# A nanobody against a Caulobacter RelE/ParE family toxin

The target is a type II toxin-antitoxin system RelE/ParE family toxin from Caulobacter.

Target sequence: MRARLVDLTPEAELDLYRLYDWLFERSPKAATRLVDTFERVFENLATASDRGRDLGEGLRELIVPFGERSYVVRYETTASQVLVARVWHGLEQR

Starting nanobody, numbered sequentially along the chain: EVQLVESGGGVVQPGGSLRLSCVASRINIEYNFMAWYRQTPGNQRDWLATINPDGKTSYADSVKGRFTVSRDNAKNTVYLQMNSLRPEDTALYYCRDLVVFYWGQGTLVTVSS

All structures and binding effects described here are inferred by computation, and none has been observed experimentally.

## The CDR loops and target F24 and E39

The first variant combines F33L, R96E and L98Y, and it underperforms severely in silico. In the starting binder, F33 of CDR1 lies against target Y20, D21 and F24, while in CDR3, R96 forms a salt bridge with target E39 and L98 touches target V35. The variant has no reliable binding pose. Placing an acid opposite another acid is a plausible cause, though the substitutions cannot be judged separately.

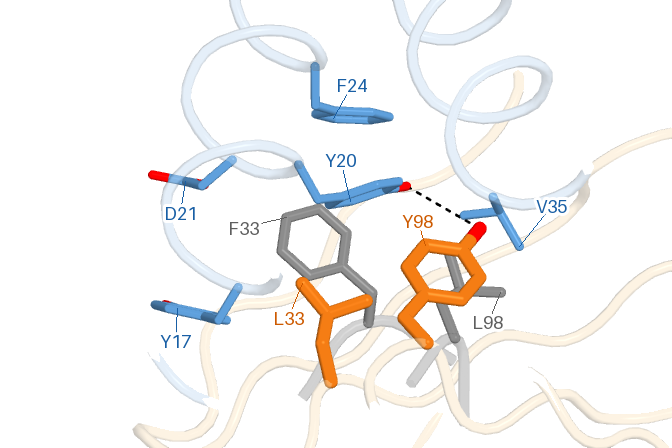
F33L and L98Y near target Y20, F24 and V35, with old side chains in gray, new ones in orange and target residues in blue. In every panel, a dashed line is a polar contact in that particular model; the description keeps to bonds found in a majority of the models.

With N52I, K56E and T57F in CDR2, predicted binding is reduced. Isoleucine keeps the contact of binder N52 with target F24, but E56 loses the one lysine made there, and F57 finds no lasting partner where threonine only grazed that ring. Binder R96 gains a salt bridge with target D36. Even so, an extra negative charge near target E25 may be costly.

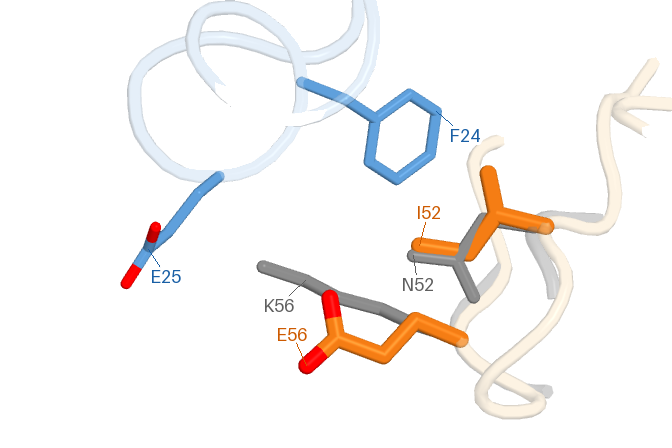
K56E and N52I beside target F24 and E25.

Pairing F33G with F101Y gives a variant far inferior by the score. Glycine removes the binder ring that meets target Y20, D21 and F24, while tyrosine adds a hydroxyl to the CDR3 ring that meets target E39 and F42. No dependable pose emerges, so the share of each substitution is unknown.

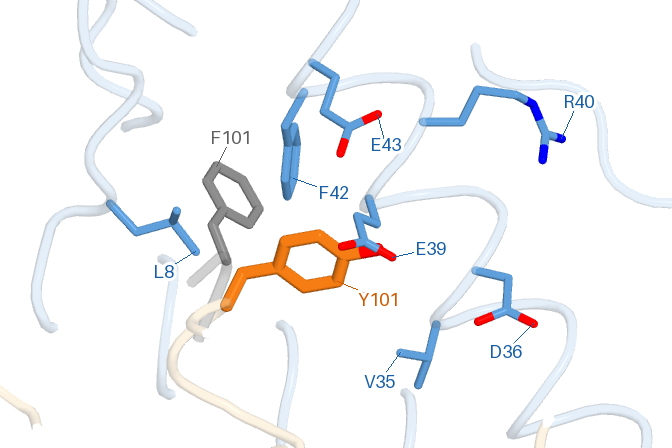
F101Y near target V35, E39 and F42, with the variant laid onto the earlier design's pose.

The combination T50D, F101N and Y102R is predicted to bind much more weakly. Binder T50 rests against target F24 and binder F101 against target E39 and F42, whereas binder Y102 has no consistent partner. The variant cannot be placed with confidence. Both contacting positions become more polar, which probably suits the target's aromatic rings poorly.

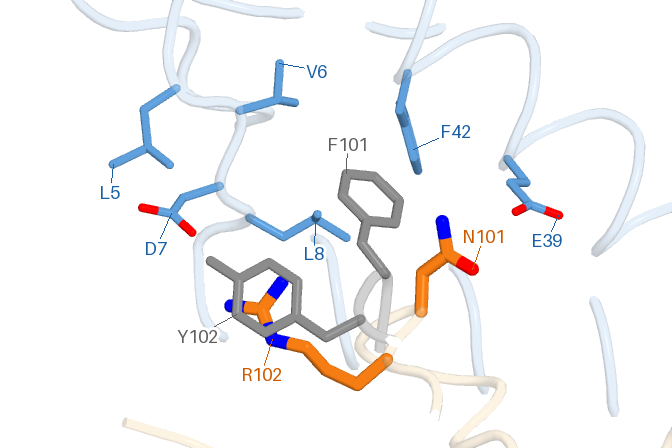
F101N and Y102R near target L8, E39 and F42.

K56S alone sharply reduces predicted binding. The binder's lysine lies against target F24, and with serine the pose becomes uncertain. Serine lacks both the long hydrocarbon stem and the positive charge, and either may matter beside this acidic helix.

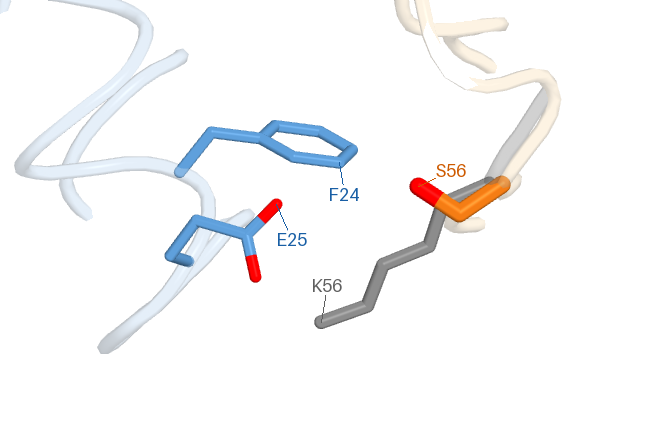
K56S near target F24 and E25, with the variant laid onto the earlier design's pose.

N52R outperforms the starting design in silico and becomes the running best. Where asparagine only leans on target F24, arginine keeps that contact and adds salt bridges with target D21 and E25. The same acids lie close to binder D54, so the new charge may also ease a repulsion. Target F24 gains contact with binder L98 and loses it with binder K56 and S58.

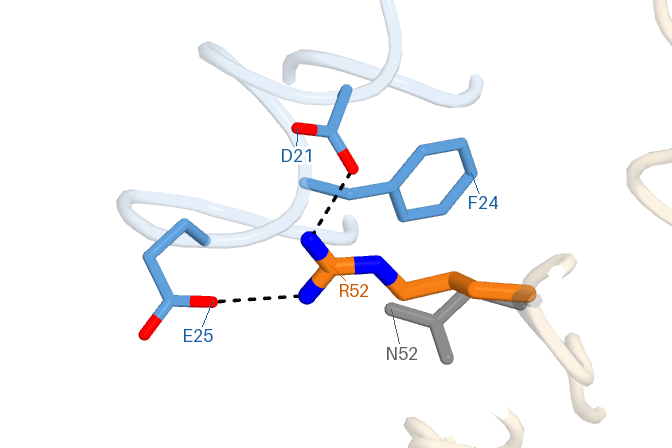
N52R with target D21, F24 and E25.

## Binder positions 33 and 101 and their neighbors

R52N together with F101G is far inferior to the running best by the score. It gives up the arginine's salt bridges and the binder ring that now nestles among target V35, F38, E39 and F42, and no convincing pose remains. Because R52N restores the original residue, this variant differs from the starting design only by F101G. The lost pose therefore points to the missing ring.

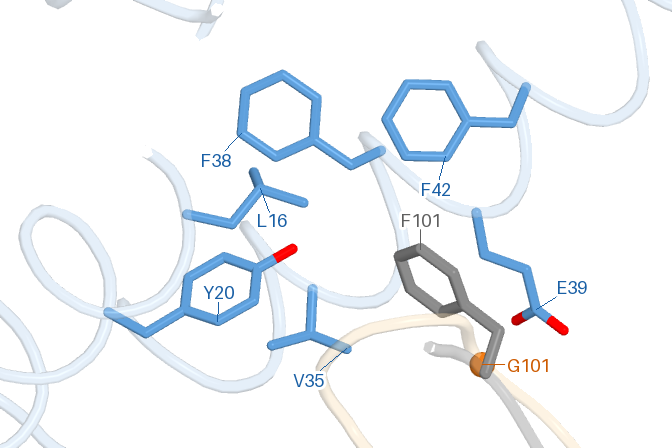
F101G near target V35, F38, E39 and F42.

A variant carrying K56L, V99M and F101Y is predicted to bind more weakly. Leucine forfeits the salt bridge that binder K56 now makes with target E25. Methionine keeps the valine's contacts with target E13, L16 and Y20 and extends to target Y17. Binder Y101 retains target E39 but loses V35, F38 and F42, suggesting that its hydroxyl fits poorly in this largely nonpolar patch.

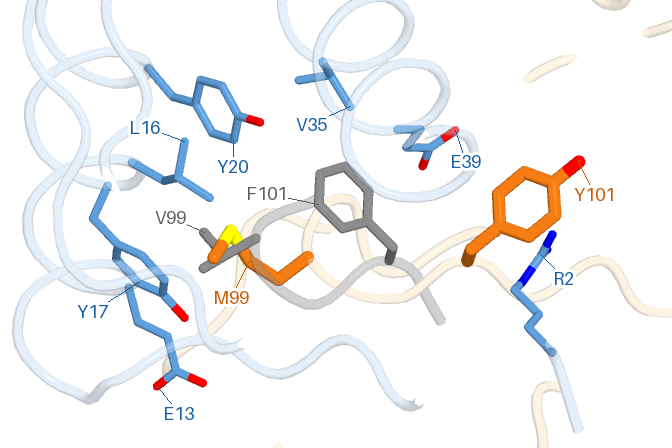
V99M and F101Y with target E13, L16, Y17, Y20, V35 and E39.

Predicted binding falls steeply with F33W. Tryptophan touches the same target residues as phenylalanine: Y17, Y20, D21 and F24. The losses appear elsewhere, as binder K56 parts from target E25 and binder F101 from target F38. The larger ring may shift the whole binder, although the local contacts do not explain so large a drop.

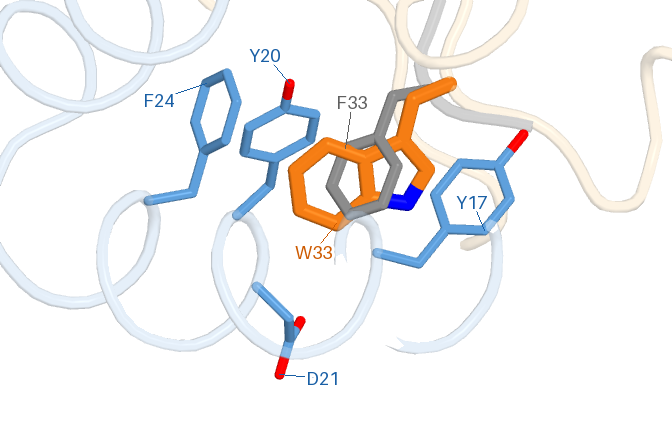
F33W against target Y17, Y20, D21 and F24.

F33Y with L98E also underperforms in silico. Tyrosine preserves the ring's contacts and adds a hydrogen bond to target D21, while binder position 98 exchanges target F24 for Y20 and stays on V35. However, the salt bridges from binder R52 to target D21 and from binder K56 to target E25 disappear, as does the contact of binder V99 with target E13. A carboxylate in nonpolar surroundings may outweigh the new hydrogen bond.

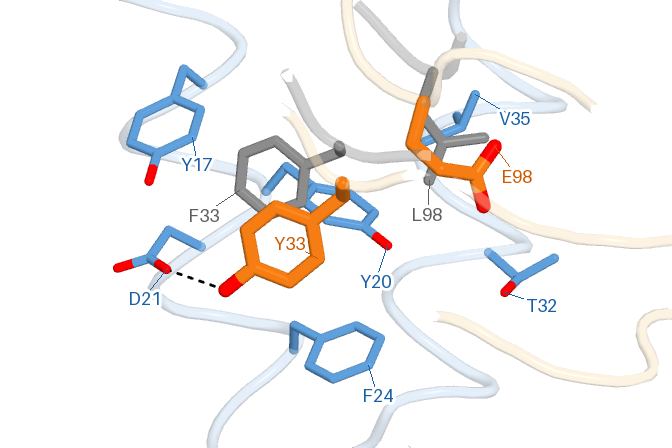
F33Y and L98E with target Y20, D21, F24 and V35.

## CDR3 and target E13, Y20 and V35

S58G, V99I and V100R together improve predicted binding, and all are carried into the running best. In CDR2, glycine only brushes target F24 and P28, where serine had rested on P28. Binder I99 adds target Y17 to the valine's contacts with E13, L16 and Y20, and binder R100 turns a simple contact with target E13 into a salt bridge. Binder F33 and L98 lose touch with target F24. Fuller packing and charge pairing are plausible gains, but no substitution is isolated.

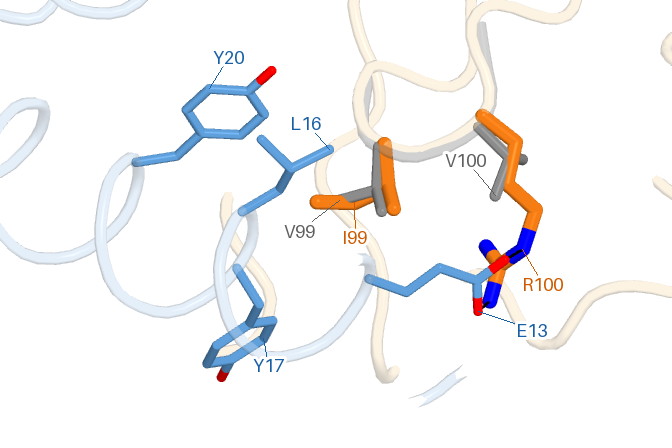
V99I and V100R with target E13, L16, Y17 and Y20.

The pair F33I and L98F is inferior by the score. Isoleucine stays against target Y17 and Y20 but lacks the phenylalanine's contact with D21. Binder F98 spreads beyond target V35 to Y20 and T32, while binder I99 loses target Y20. The new ring may be displacing its neighbor, so its wider reach need not mean a better fit.

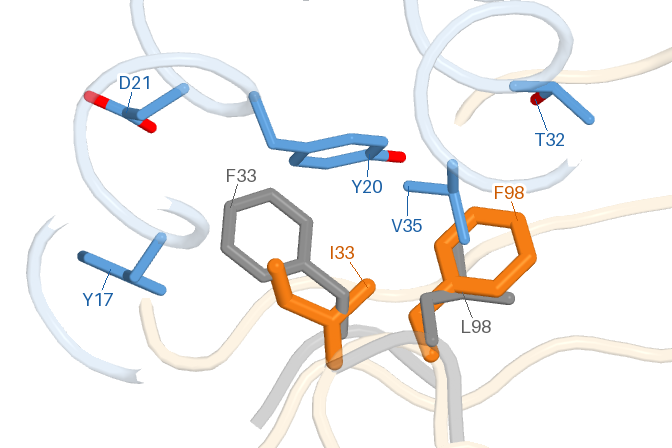
F33I and L98F with target Y17, Y20, D21, T32 and V35.

Introducing T50W, R52L and F101H greatly reduces predicted binding. Tryptophan brings bulk to the threonine's place beside target F24. Leucine cannot reproduce the arginine's salt bridges with target D21 and E25 or its hydrogen bond to the D21 backbone, and histidine offers a more polar ring to target V35, F38 and F42. Without a trustworthy pose, these possible costs cannot be ranked.

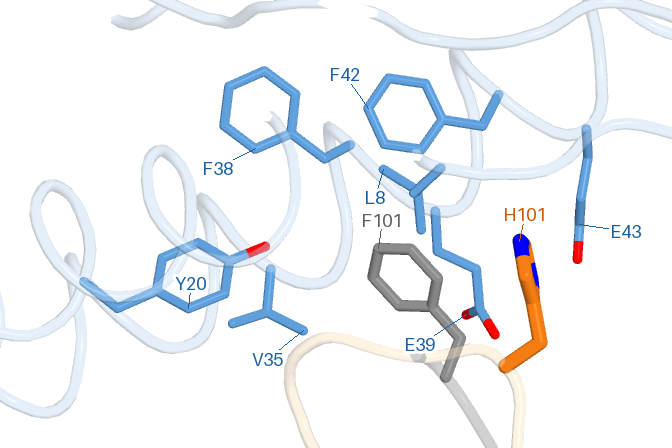
F101H near target V35, F38, E39 and F42, with the variant laid onto the earlier design's pose.

## CDR1, CDR2 and the target helix from E13 to E25

T57I leaves predicted binding essentially unchanged, and the running best keeps threonine. Both binder side chains merely skim target F24, so added hydrophobicity apparently has little to act on here.

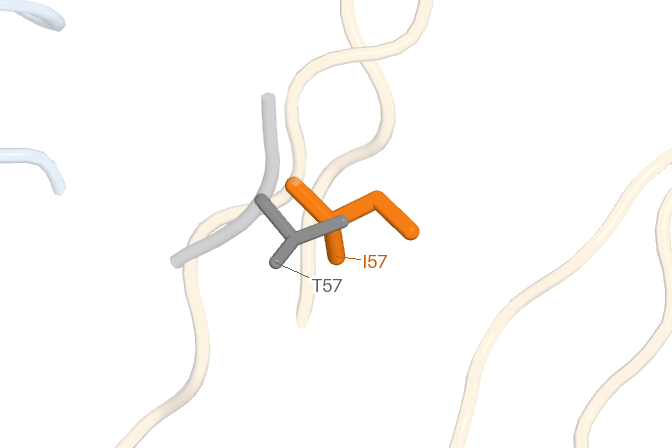
T57I, with no target residue close enough to be drawn.

Y31R with R52G performs about as well as the running best in silico and is not adopted. Binder position 31 only grazes target Y17 with either side chain, while glycine surrenders the contacts of R52 with target D21, F24 and E25. Meanwhile binder F33 regains target F24, binder K56 packs against target E25 and binder L98 reaches target Y20. This repacking or the relocated positive charge may compensate, so R52 appears dispensable in this setting.

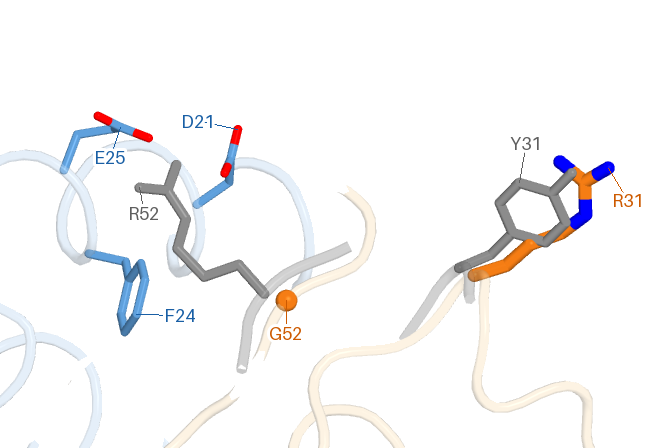
R52G and Y31R with target D21, F24 and E25.

The variant with Y31R, L98P and R100V is predicted to bind more weakly. Binder R31 makes no lasting contact, proline moves position 98 from target V35 to Y20, and valine abandons the salt bridge with target E13. Binder T50 gains a hydrogen bond to target Y20, but binder P53, R96 and I99 separate from target Y17, D36 and E13, respectively. The lost charge and a loop reshaped by proline could both contribute.

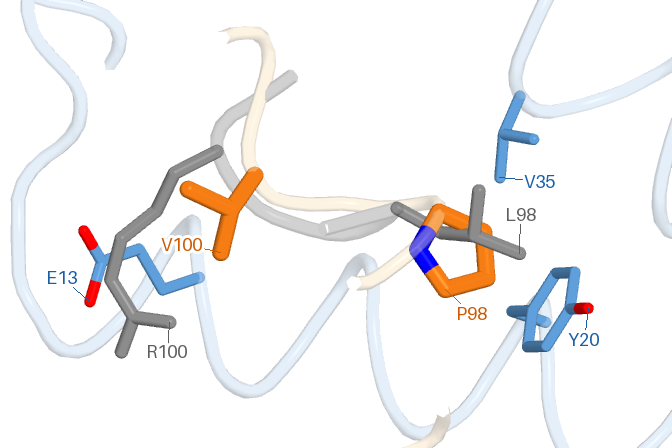
L98P and R100V near target E13, Y20 and V35.

N32K combined with R52N underperforms in silico. Binder position 32, previously without a stable partner, forms a salt bridge with target E13, and binder R100 gains one with target D7. Binder N52 keeps only target F24, losing the arginine's bonds to D21 and E25. The new ion pairs apparently do not offset the cost, perhaps because solvent-exposed salt bridges often contribute little.

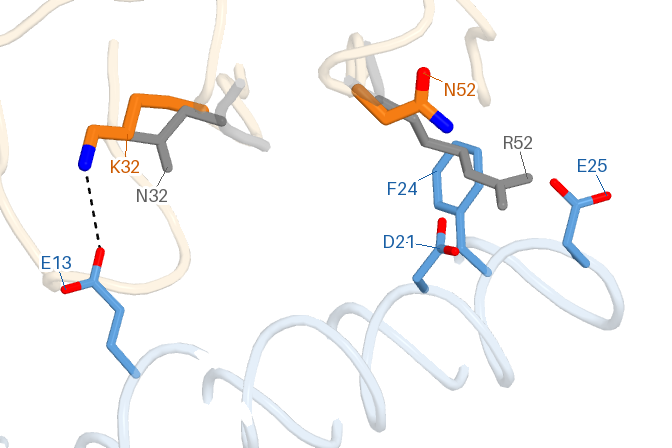
R52N and N32K with target E13, D21, F24 and E25.

R52N combined with P53S is superior by the score and becomes the running best. Binder N52 replaces the arginine's contacts with a hydrogen bond to target D21. Serine keeps the proline's packing against target Y17 and adds hydrogen bonds to it, including one through the backbone, while binder F33 recovers target F24. Unlike proline, serine has a backbone NH and a hydroxyl to offer. Since R52N fares worse alongside N32K, P53S is the likelier source of the gain, though it is not tested alone.

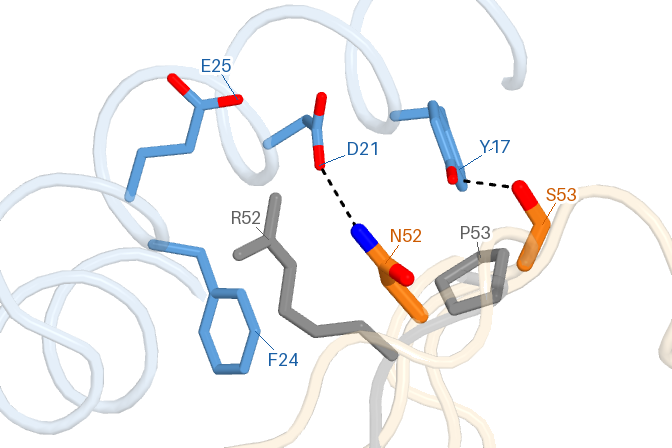
R52N and P53S with target Y17, D21, F24 and E25.

## What the target wants from a binder

The best design overall carries P53S, S58G, V99I and V100R, with position 52 back at asparagine. It has a confidently modelled interface and is predicted to bind far more tightly than the starting nanobody.

Its sequence: EVQLVESGGGVVQPGGSLRLSCVASRINIEYNFMAWYRQTPGNQRDWLATINSDGKTGYADSVKGRFTVSRDNAKNTVYLQMNSLRPEDTALYYCRDLIRFYWGQGTLVTVSS

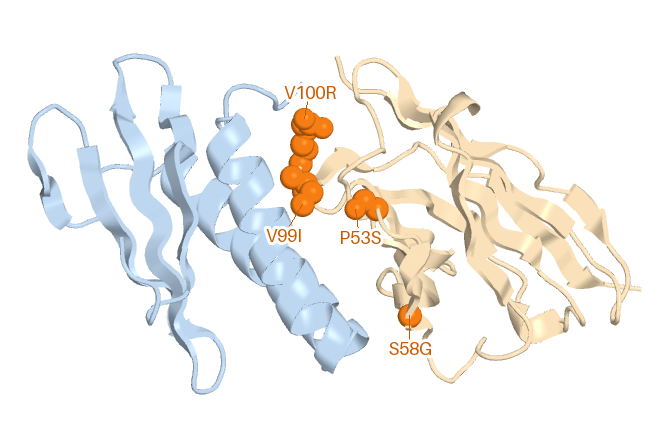
The whole final complex, with the target in pale blue, the binder in pale orange and side chains that differ from the start as orange spheres.

The predictions favor closely fitted nonpolar side chains at the center. Phenylalanine suits binder position 33, against target Y17, Y20, D21 and F24, and position 101, against target V35, F38, E39 and F42. Binder L98 and I99 extend this surface to target V35 and L16, while binder W47 covers target P28 and T32 and binder T50 meets target F24.

Around that center, they favor positive charge facing the target's acids: binder R96 at D36 and E39, R100 at E13, and K56 beside E25. In CDR2, binder N52 and S53 supply hydrogen bonds to target D21 and Y17. Arginine at position 52 helps in the starting background but is not essential.

The clearest changes to avoid are tryptophan at binder position 33, serine at 56 and glycine at 101. On the weaker evidence of combined substitutions, the predictions also disfavor other replacements of F33, L98 or F101 and new acids at binder positions 50, 56 or 96. An added salt bridge or hydrogen bond does not by itself ensure better predicted binding, so each should be weighed against the contacts lost elsewhere.